Designing a nanobody against an ArnR1-like winged helix-turn-helix protein

The target is an archaeal protein containing an ArnR1-like winged helix-turn-helix domain. The site is a hydrophobic helical surface and an adjoining loop, bordered by charged residues.

Target sequence, possibly one domain of the protein: MKECENLNSSEIAVLIICCDVCNNSPNCHVSREKITKKILLKKPVKILKTLISSGFILKHPTSGSMTYAITKRGIDCVNKNRK

Starting nanobody, 121 residues: QVQLVESGGGLVQAGGSLRLSCAASGYTSSIKTYGWFRQAPGKEREGVAAMLSSGTVKLYADSVKGRFTISRDKGKNTVYLQMDSLKPEDTATYYCAASTGYAFLGGFDQWGQGTQVTVSS

Backbone model:
């Protein structure tokens, strides 16, 4: 489980996108497609797995696609890195 | 409301370096993210680099990592793209972009007119 200060720039950027798309709310789910459209990365799955295993986002499967929700821990980490 | 003007493009031999500048003017305090994009003839525009306006989080396309550096001079409202070890495949029109959101590369709503970079072998 990574701490916020040990996330790399790609991991932080994905986390920021999750937070921004949901207007800083943990009560919103973001599709993988929305994340990949907003970030310059070919392989976002490994980053998403790291963020999930470290408790910054939660996965929420649907019948059509995987979605994600930011946690309070994730929001706090985003706030540390927006400065 | 925000104007972006690129400069610094030109013709350079492979292995060479160029530094692109993007002067931002107008209501720049609302900008959260800056980015550089490029488009070669007959190809779709692609993202090259992006960073928070604070300069603290930077992302690069895999094709340019280790060769290109995005940065800014907050005092002059200028964003830079330092391009080293240039290759012929880096030939493109380079665009500066800005966003008022924290999204990277997908939420940019202000664009410059572009500057040409040509890398010869």
């Amino acid at each position: 489980m990574k701490e916020c200060e040990n996330l790399n720039s790609s991991e932080i950027a994905v986390l920021i996108i999750c937070c921004d798309v949901c207007n800083n709310s943990p009560n919103c789910h973001v599709s993988r497609e929305k994340i990949t459209k907003k970030i310059l990365l070919k392989k976002p799955v490994k980053i998403l797995k790291t963020l999930i295993s470290s408790g910054f986002i939660l996965k929420h499967p649907t019948s059509g696609s995987m979605t994600y929700a930011i946690t309070k821990r994730g929001i706090d980490c985003v706030n540390k890195n927006r400065k | 409301q925000v104007q972006l003007v690129e400069s610094g493009g030109g013709l350079v031999q492979a292995g060479g370096s160029l530094r692109l500048s993007c002067a931002a003017s107008g209501y720049t305090s609302s900008i959260k993210t800056y980015g550089w994009f490029r488009q070669a003839p007959g190809k779709e525009r692609e993202g090259v680099a992006a960073m928070l306006s604070s300069g603290t989080v930077k992302l690069y396309a895999d094709s340019v990592k280790g060769r290109f550096t995005i940065s800014r001079d907050k005092g002059k409202n200028t964003v830079y793209l330092q391009m080293d070890s240039l290759k012929p495949e880096d030939t493109a029109t380079y665009y500066c972009a800005a966003s008022t959101g924290y999204a990277f590369l997908g939420g940019f709503d202000q664009w410059g007119q572009g500057t040409q970079v040509t890398v010869s072998s």

Numbering is sequential along each chain and follows no antibody scheme. Nothing here is measured: structures and outcomes alike are computed predictions.

At the start, the binder's CDR2 loop rests Val57 against target Ser9 and Ile12, and Leu59 against Ser9, Ala13 and Ile39. In CDR3, Tyr102 lies against target Ile16, Asp20 and Arg82, Phe104 against Ala13 and Ile17, and Leu105 against Leu40. Phe104 also hydrogen bonds through its backbone to that of target Lys38 and Ile39. All replacements are in the binder, and each mutant is made from and compared with the best design so far.

With p.Leu59Thr, predicted binding is essentially unchanged, and the starting design is retained. Leucine packs against target Ser9, Ala13 and Ile39, whereas the shorter threonine only grazes Ser10, Ala13 and Leu40. Gains elsewhere may compensate: binder Val57 reaches target Ile16, Leu105 reaches target Ile39, and Gly106 forms a backbone hydrogen bond with target Lys37.

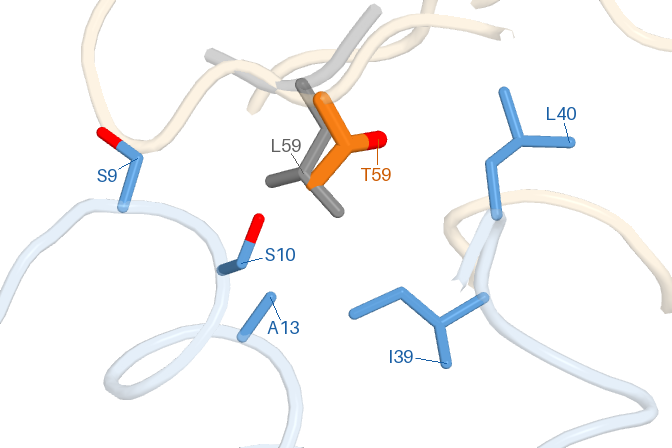
The p.Leu59Thr replacement, with the old side chain in gray, the new one in orange, and target Ser9, Ser10, Ala13, Ile39 and Leu40 in blue. Only one of the repeated predictions is pictured each time, with dashes for its possible hydrogen bonds; the description keeps to bonds found in a majority of the models.

The CDR2 replacement p.Ser54Tyr is predicted to be harmful. Serine only brushes target Arg82, and the mutant cannot be placed reliably on the target. A large ring may be hard to fit at this edge of the site.

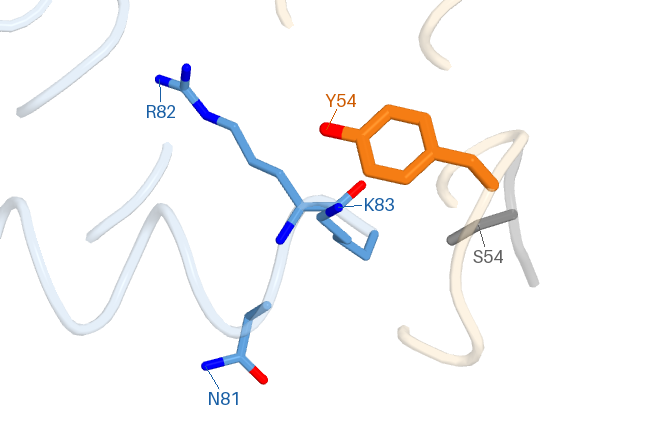
The p.Ser54Tyr mutant laid onto the earlier pose, beside target Asn81, Arg82 and Lys83.

Computed binding goes down sharply with p.Val57Ser/p.Tyr102Trp. Valine covers target Ser9 and Ile12, and tyrosine covers Ile16, Asp20 and Arg82, but the mutant has no dependable bound arrangement. Lost hydrophobic surface at 57, an oversized ring at 102, or both could be responsible.

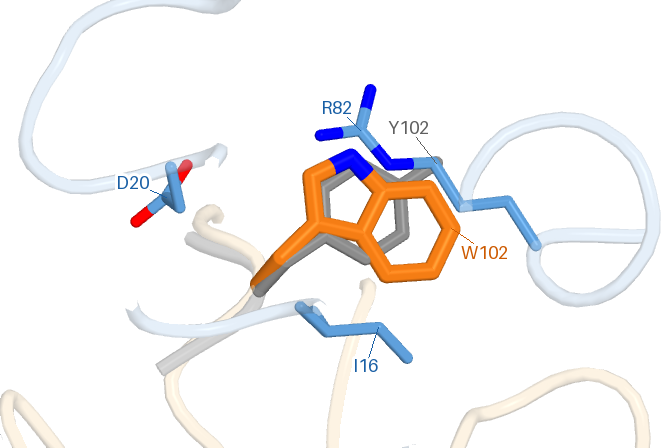
The p.Tyr102Trp replacement overlaid on the earlier pose, with target Ile16, Asp20 and Arg82.

For p.Thr56Asp/p.Tyr102His, predicted binding is much weaker. Thr56 in CDR2 has only marginal contact with target Asn81 and Lys83, while Tyr102 is well packed, and the mutant's placement is uncertain. The smaller, more polar histidine may cover target Ile16 poorly, though its effect cannot be separated from the new charge at 56.

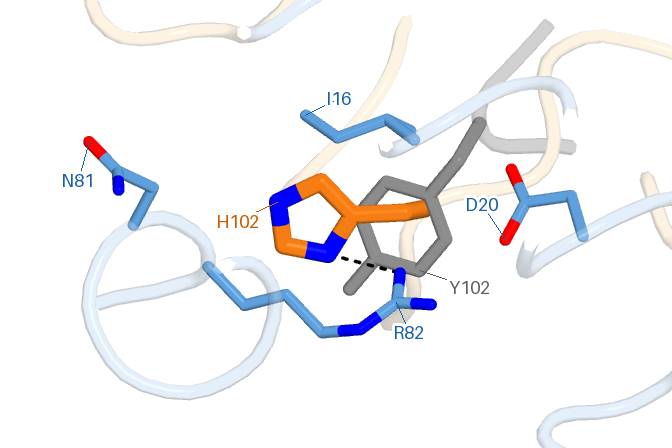
The p.Tyr102His replacement with target Ile16, Asp20, Asn81 and Arg82.

On its own, p.Thr56Ile weakens predicted binding. Isoleucine packs against target Asn81, which threonine hardly reaches, so the contacts do not explain the loss.

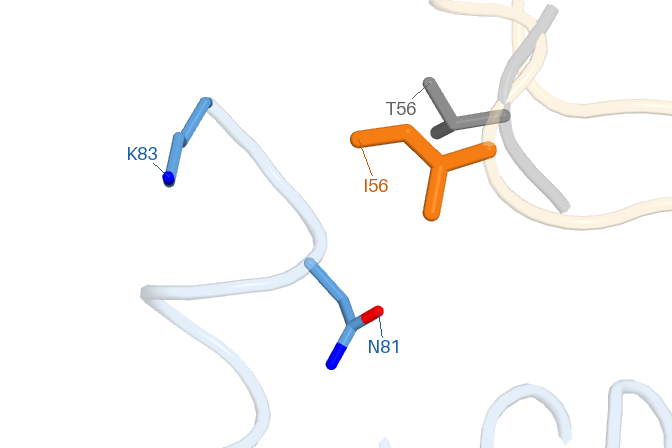
The p.Thr56Ile replacement beside target Asn81 and Lys83.

In CDR3, p.Ala103Ser is predicted to be helpful, and this mutant becomes the best design so far. Both residues make only glancing contact with target Lys38. A hydroxyl may suit these polar surroundings, but no new contact accounts for the gain.

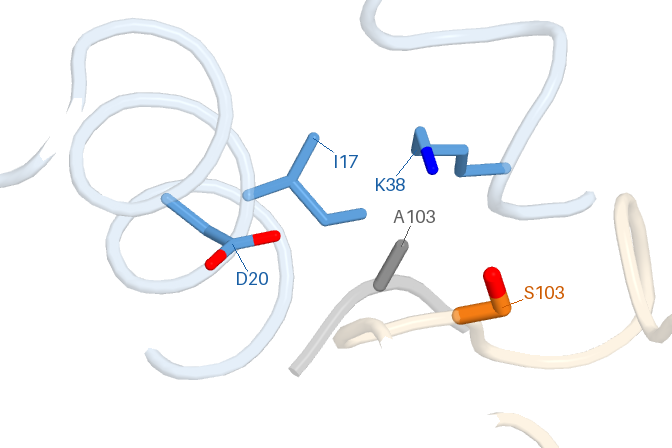
The p.Ala103Ser replacement with target Ile17, Asp20 and Lys38.

With Ser103 carried forward, p.Leu52Met makes computed binding go down. Leucine at this CDR2 position sits on target Ile16, and methionine keeps that contact while extending to Arg82. Binder Thr56 gains a hydrogen bond to the backbone of target Asn81, but Val57 loses target Ile12. The longer side chain may shift CDR2 away from useful hydrophobic packing.

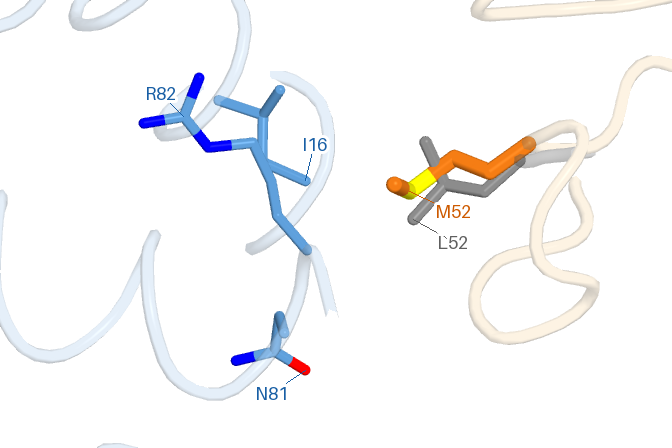
The p.Leu52Met replacement with target Ile16, Asn81 and Arg82.

With p.Leu105Val, predicted binding is far weaker. Leucine leans on target Leu40, while valine touches Lys38, Ile39 and Leu40 and adds a backbone hydrogen bond with Lys38. However, binder Phe104 loses its packing against target Ile39. Valine branches close to the backbone, which may disturb how the neighboring ring is seated.

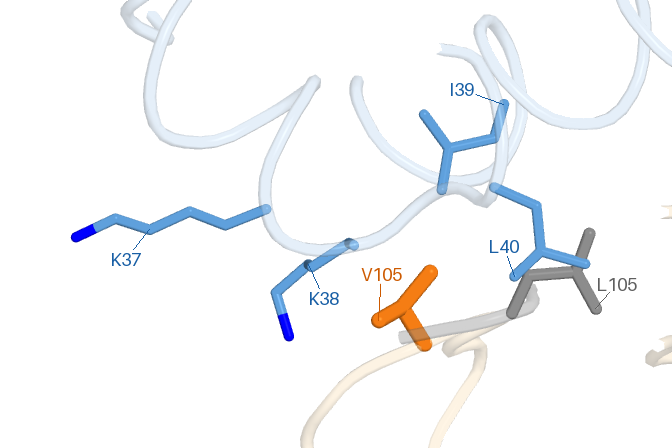
The p.Leu105Val replacement with target Lys37, Lys38, Ile39 and Leu40.

The replacement p.Leu52Tyr is predicted to be very harmful. Leucine's fit against target Ile16 gives way to a complex with no well-defined arrangement, which suggests too little room for an aromatic ring.

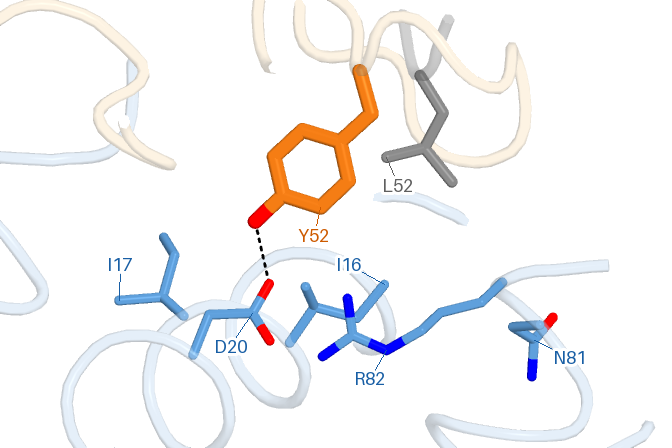
The p.Leu52Tyr replacement with target Ile16, Ile17, Asp20, Asn81 and Arg82.

With p.Phe104Val, computed binding drops steeply. Phenylalanine spans target Ala13, Ile17 and Ile39 while its backbone bonds to that of Lys38, and the mutant finds no convincing position. Valine is also hydrophobic, but is probably too short to bridge the helix and the loop.

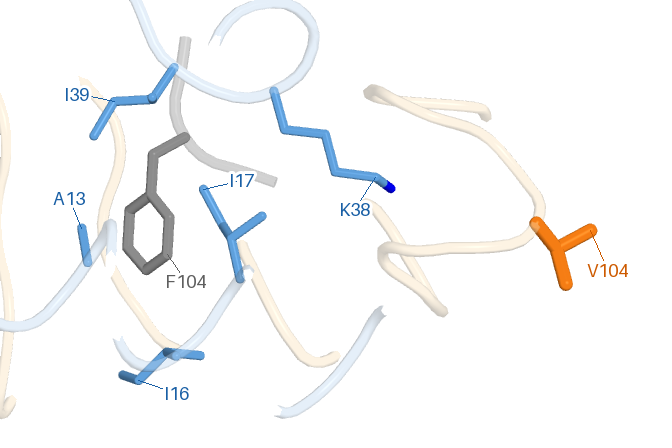
The p.Phe104Val mutant laid onto the earlier pose, with target Ala13, Ile16, Ile17, Lys38 and Ile39.

The p.Val57Arg mutant has much weaker predicted binding. Valine rests on target Ile12, and with arginine the model cannot settle the binder in place. A long, charged side chain is likely a poor match for this small hydrophobic contact.

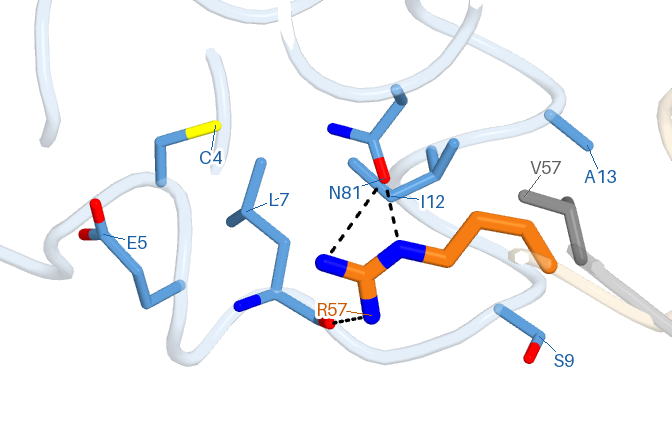
The p.Val57Arg replacement with target Cys4, Glu5, Leu7, Ser9, Ile12, Ala13 and Asn81.

For p.Leu52Trp, computed binding goes down by a wide margin. Leucine lies against target Ile16, whereas the tryptophan mutant has no clear position on the target. Together with the methionine and tyrosine results, this suggests a snug space, in which a longer flexible chain costs something and a rigid ring costs much more.

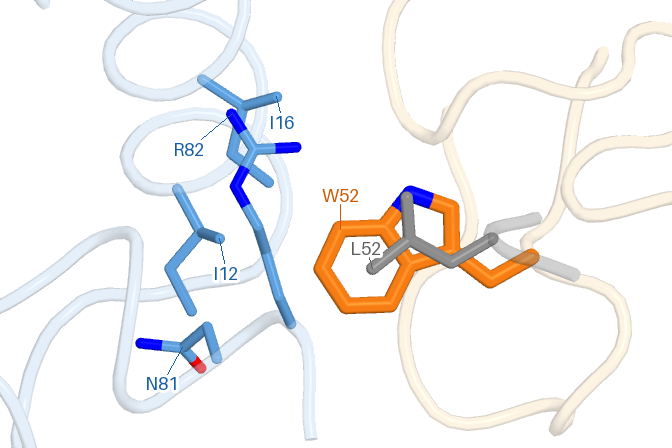
The p.Leu52Trp replacement with target Ile12, Ile16, Asn81 and Arg82.

The pair p.Tyr102Ala/p.Phe104Val is predicted to be severely harmful. It removes one ring from target Ile16, Asp20 and Arg82 and the other from Ala13, Ile17 and Ile39, leaving no trustworthy pose. Since Val104 alone already causes a large loss, this mutant does not reveal the cost of alanine at 102.

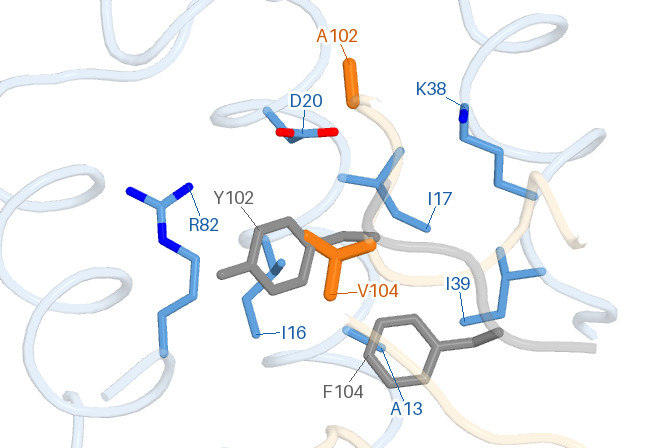
The p.Tyr102Ala/p.Phe104Val mutant laid onto the earlier pose, with target Ala13, Ile16, Ile17, Asp20, Lys38, Ile39 and Arg82.

With p.Leu59Phe/p.Gly101Asp, predicted binding is weaker. Leucine contacts target Ser9, Ser10 and Ile39, while phenylalanine keeps Ile39 and trades the serines for Leu41. In CDR3, Gly101 only skims target Asp20, and aspartate in its place forms a salt bridge with target Lys38. Binder Gly106 also gains a backbone hydrogen bond with that lysine. The lost helix contacts, or a negative charge brought near target Asp20, may outweigh these additions, but neither replacement is tested alone.

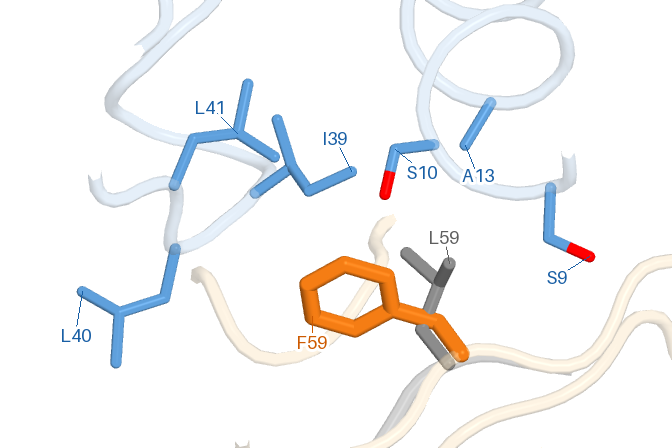
The p.Leu59Phe replacement with target Ser9, Ser10, Ala13, Ile39, Leu40 and Leu41.

The CDR3 pair p.Gly101Asn/p.Leu105Gly makes predicted binding much stronger, and this mutant becomes the best design so far. Asparagine lightly touches target Asp20, as glycine does, and also grazes Lys38. At 105, leucine's packing against target Leu40 gives way to a backbone hydrogen bond with Lys38. In CDR2, binder Leu59 takes up target Leu40 and Val57 gains target Ser9. Glycine's flexibility and lack of a side chain may let CDR3 lie closer along the target loop. Valine at 105 also bonds to Lys38 yet fares poorly, so that bond alone seems insufficient, and the credit belongs to the two replacements together.

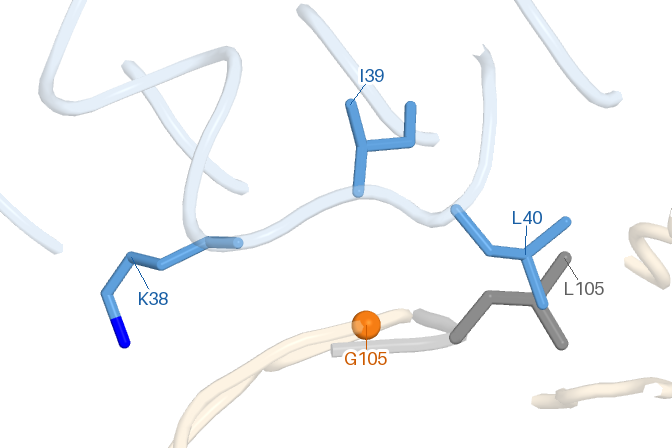
The p.Leu105Gly replacement with target Lys38, Ile39 and Leu40.

Made from the design carrying Asn101, Ser103 and Gly105, p.Ser103Pro/p.Gly105Leu sends computed binding sharply down. Serine hardly meets target Lys38, while proline rests against Ile17. The restored leucine contacts target Lys38, Ile39 and Leu40 but lacks glycine's backbone bond. Binder Val57 loses target Ala13, and Tyr102 loses both its backbone hydrogen bond to target Asp20 and its packing against Arg82. A stiffer backbone at 103, renewed bulk at 105, or both may push CDR3 out of position.

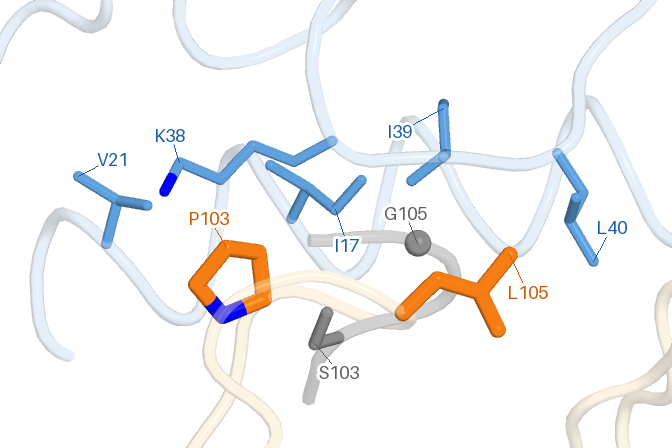
The p.Ser103Pro/p.Gly105Leu replacements with target Ile17, Val21, Lys38, Ile39 and Leu40.

Further along CDR3, p.Gly106Tyr/p.Asp109Glu is predicted to be harmful. Tyrosine keeps glycine's backbone hydrogen bond with target Lys37 and adds packing against the same residue, while neither acid at 109 has lasting contact with the target. These contacts do not account for the decline, though the loop may miss glycine's freedom to bend.

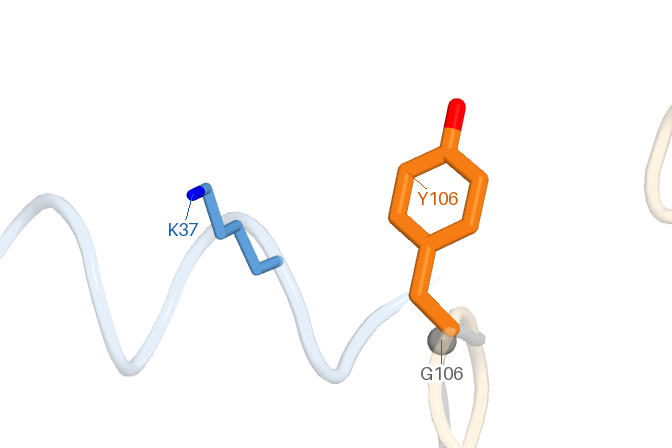
The p.Gly106Tyr replacement beside target Lys37.

The best design overall is p.Gly101Asn/p.Ala103Ser/p.Leu105Gly. Its predicted binding is far stronger than that of the starting nanobody, and its interface is modelled with confidence.

Final sequence: QVQLVESGGGLVQAGGSLRLSCAASGYTSSIKTYGWFRQAPGKEREGVAAMLSSGTVKLYADSVKGRFTISRDKGKNTVYLQMDSLKPEDTATYYCAASTNYSFGGGFDQWGQGTQVTVSS

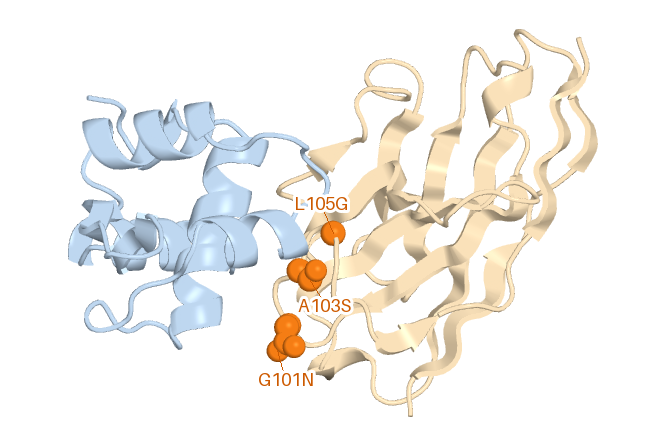
The final complex, with the target in pale blue, the binder in pale orange, and the side chains that differ from the start as orange spheres.

Against this target, the predictions favor two aromatic rings in CDR3 supported by aliphatic side chains in CDR2. Binder Phe104 covers target Ala13, Ile16, Ile17 and Ile39, and appears to need its large hydrophobic ring. Binder Tyr102 lies against target Ile16, Asp20 and Arg82, and every mutant that replaces it fares much worse, although each also carries a second replacement. In CDR2, the favored residues are leucine at 52 against target Ile16 and a compact, nonpolar valine at 57 against Ser9, Ile12 and Ala13. Binder Leu59 reaches both helix and loop, though threonine there is predicted to be harmless in the starting design.

The predictions also favor a CDR3 backbone that pairs with the target's, with binder Phe104 bonding to target Lys38 and Leu40, Gly105 to Lys38, and Gly106 to Lys37. That arrangement goes with glycines at 105 and 106 and small, uncharged polar residues at 101 and 103. They argue against rings at 52 or 54, methionine at 52, isoleucine at 56, arginine at 57, and valine at 104 or 105. Added side-chain contacts often accompany weaker predicted binding here, so a new contact is best judged by what it displaces.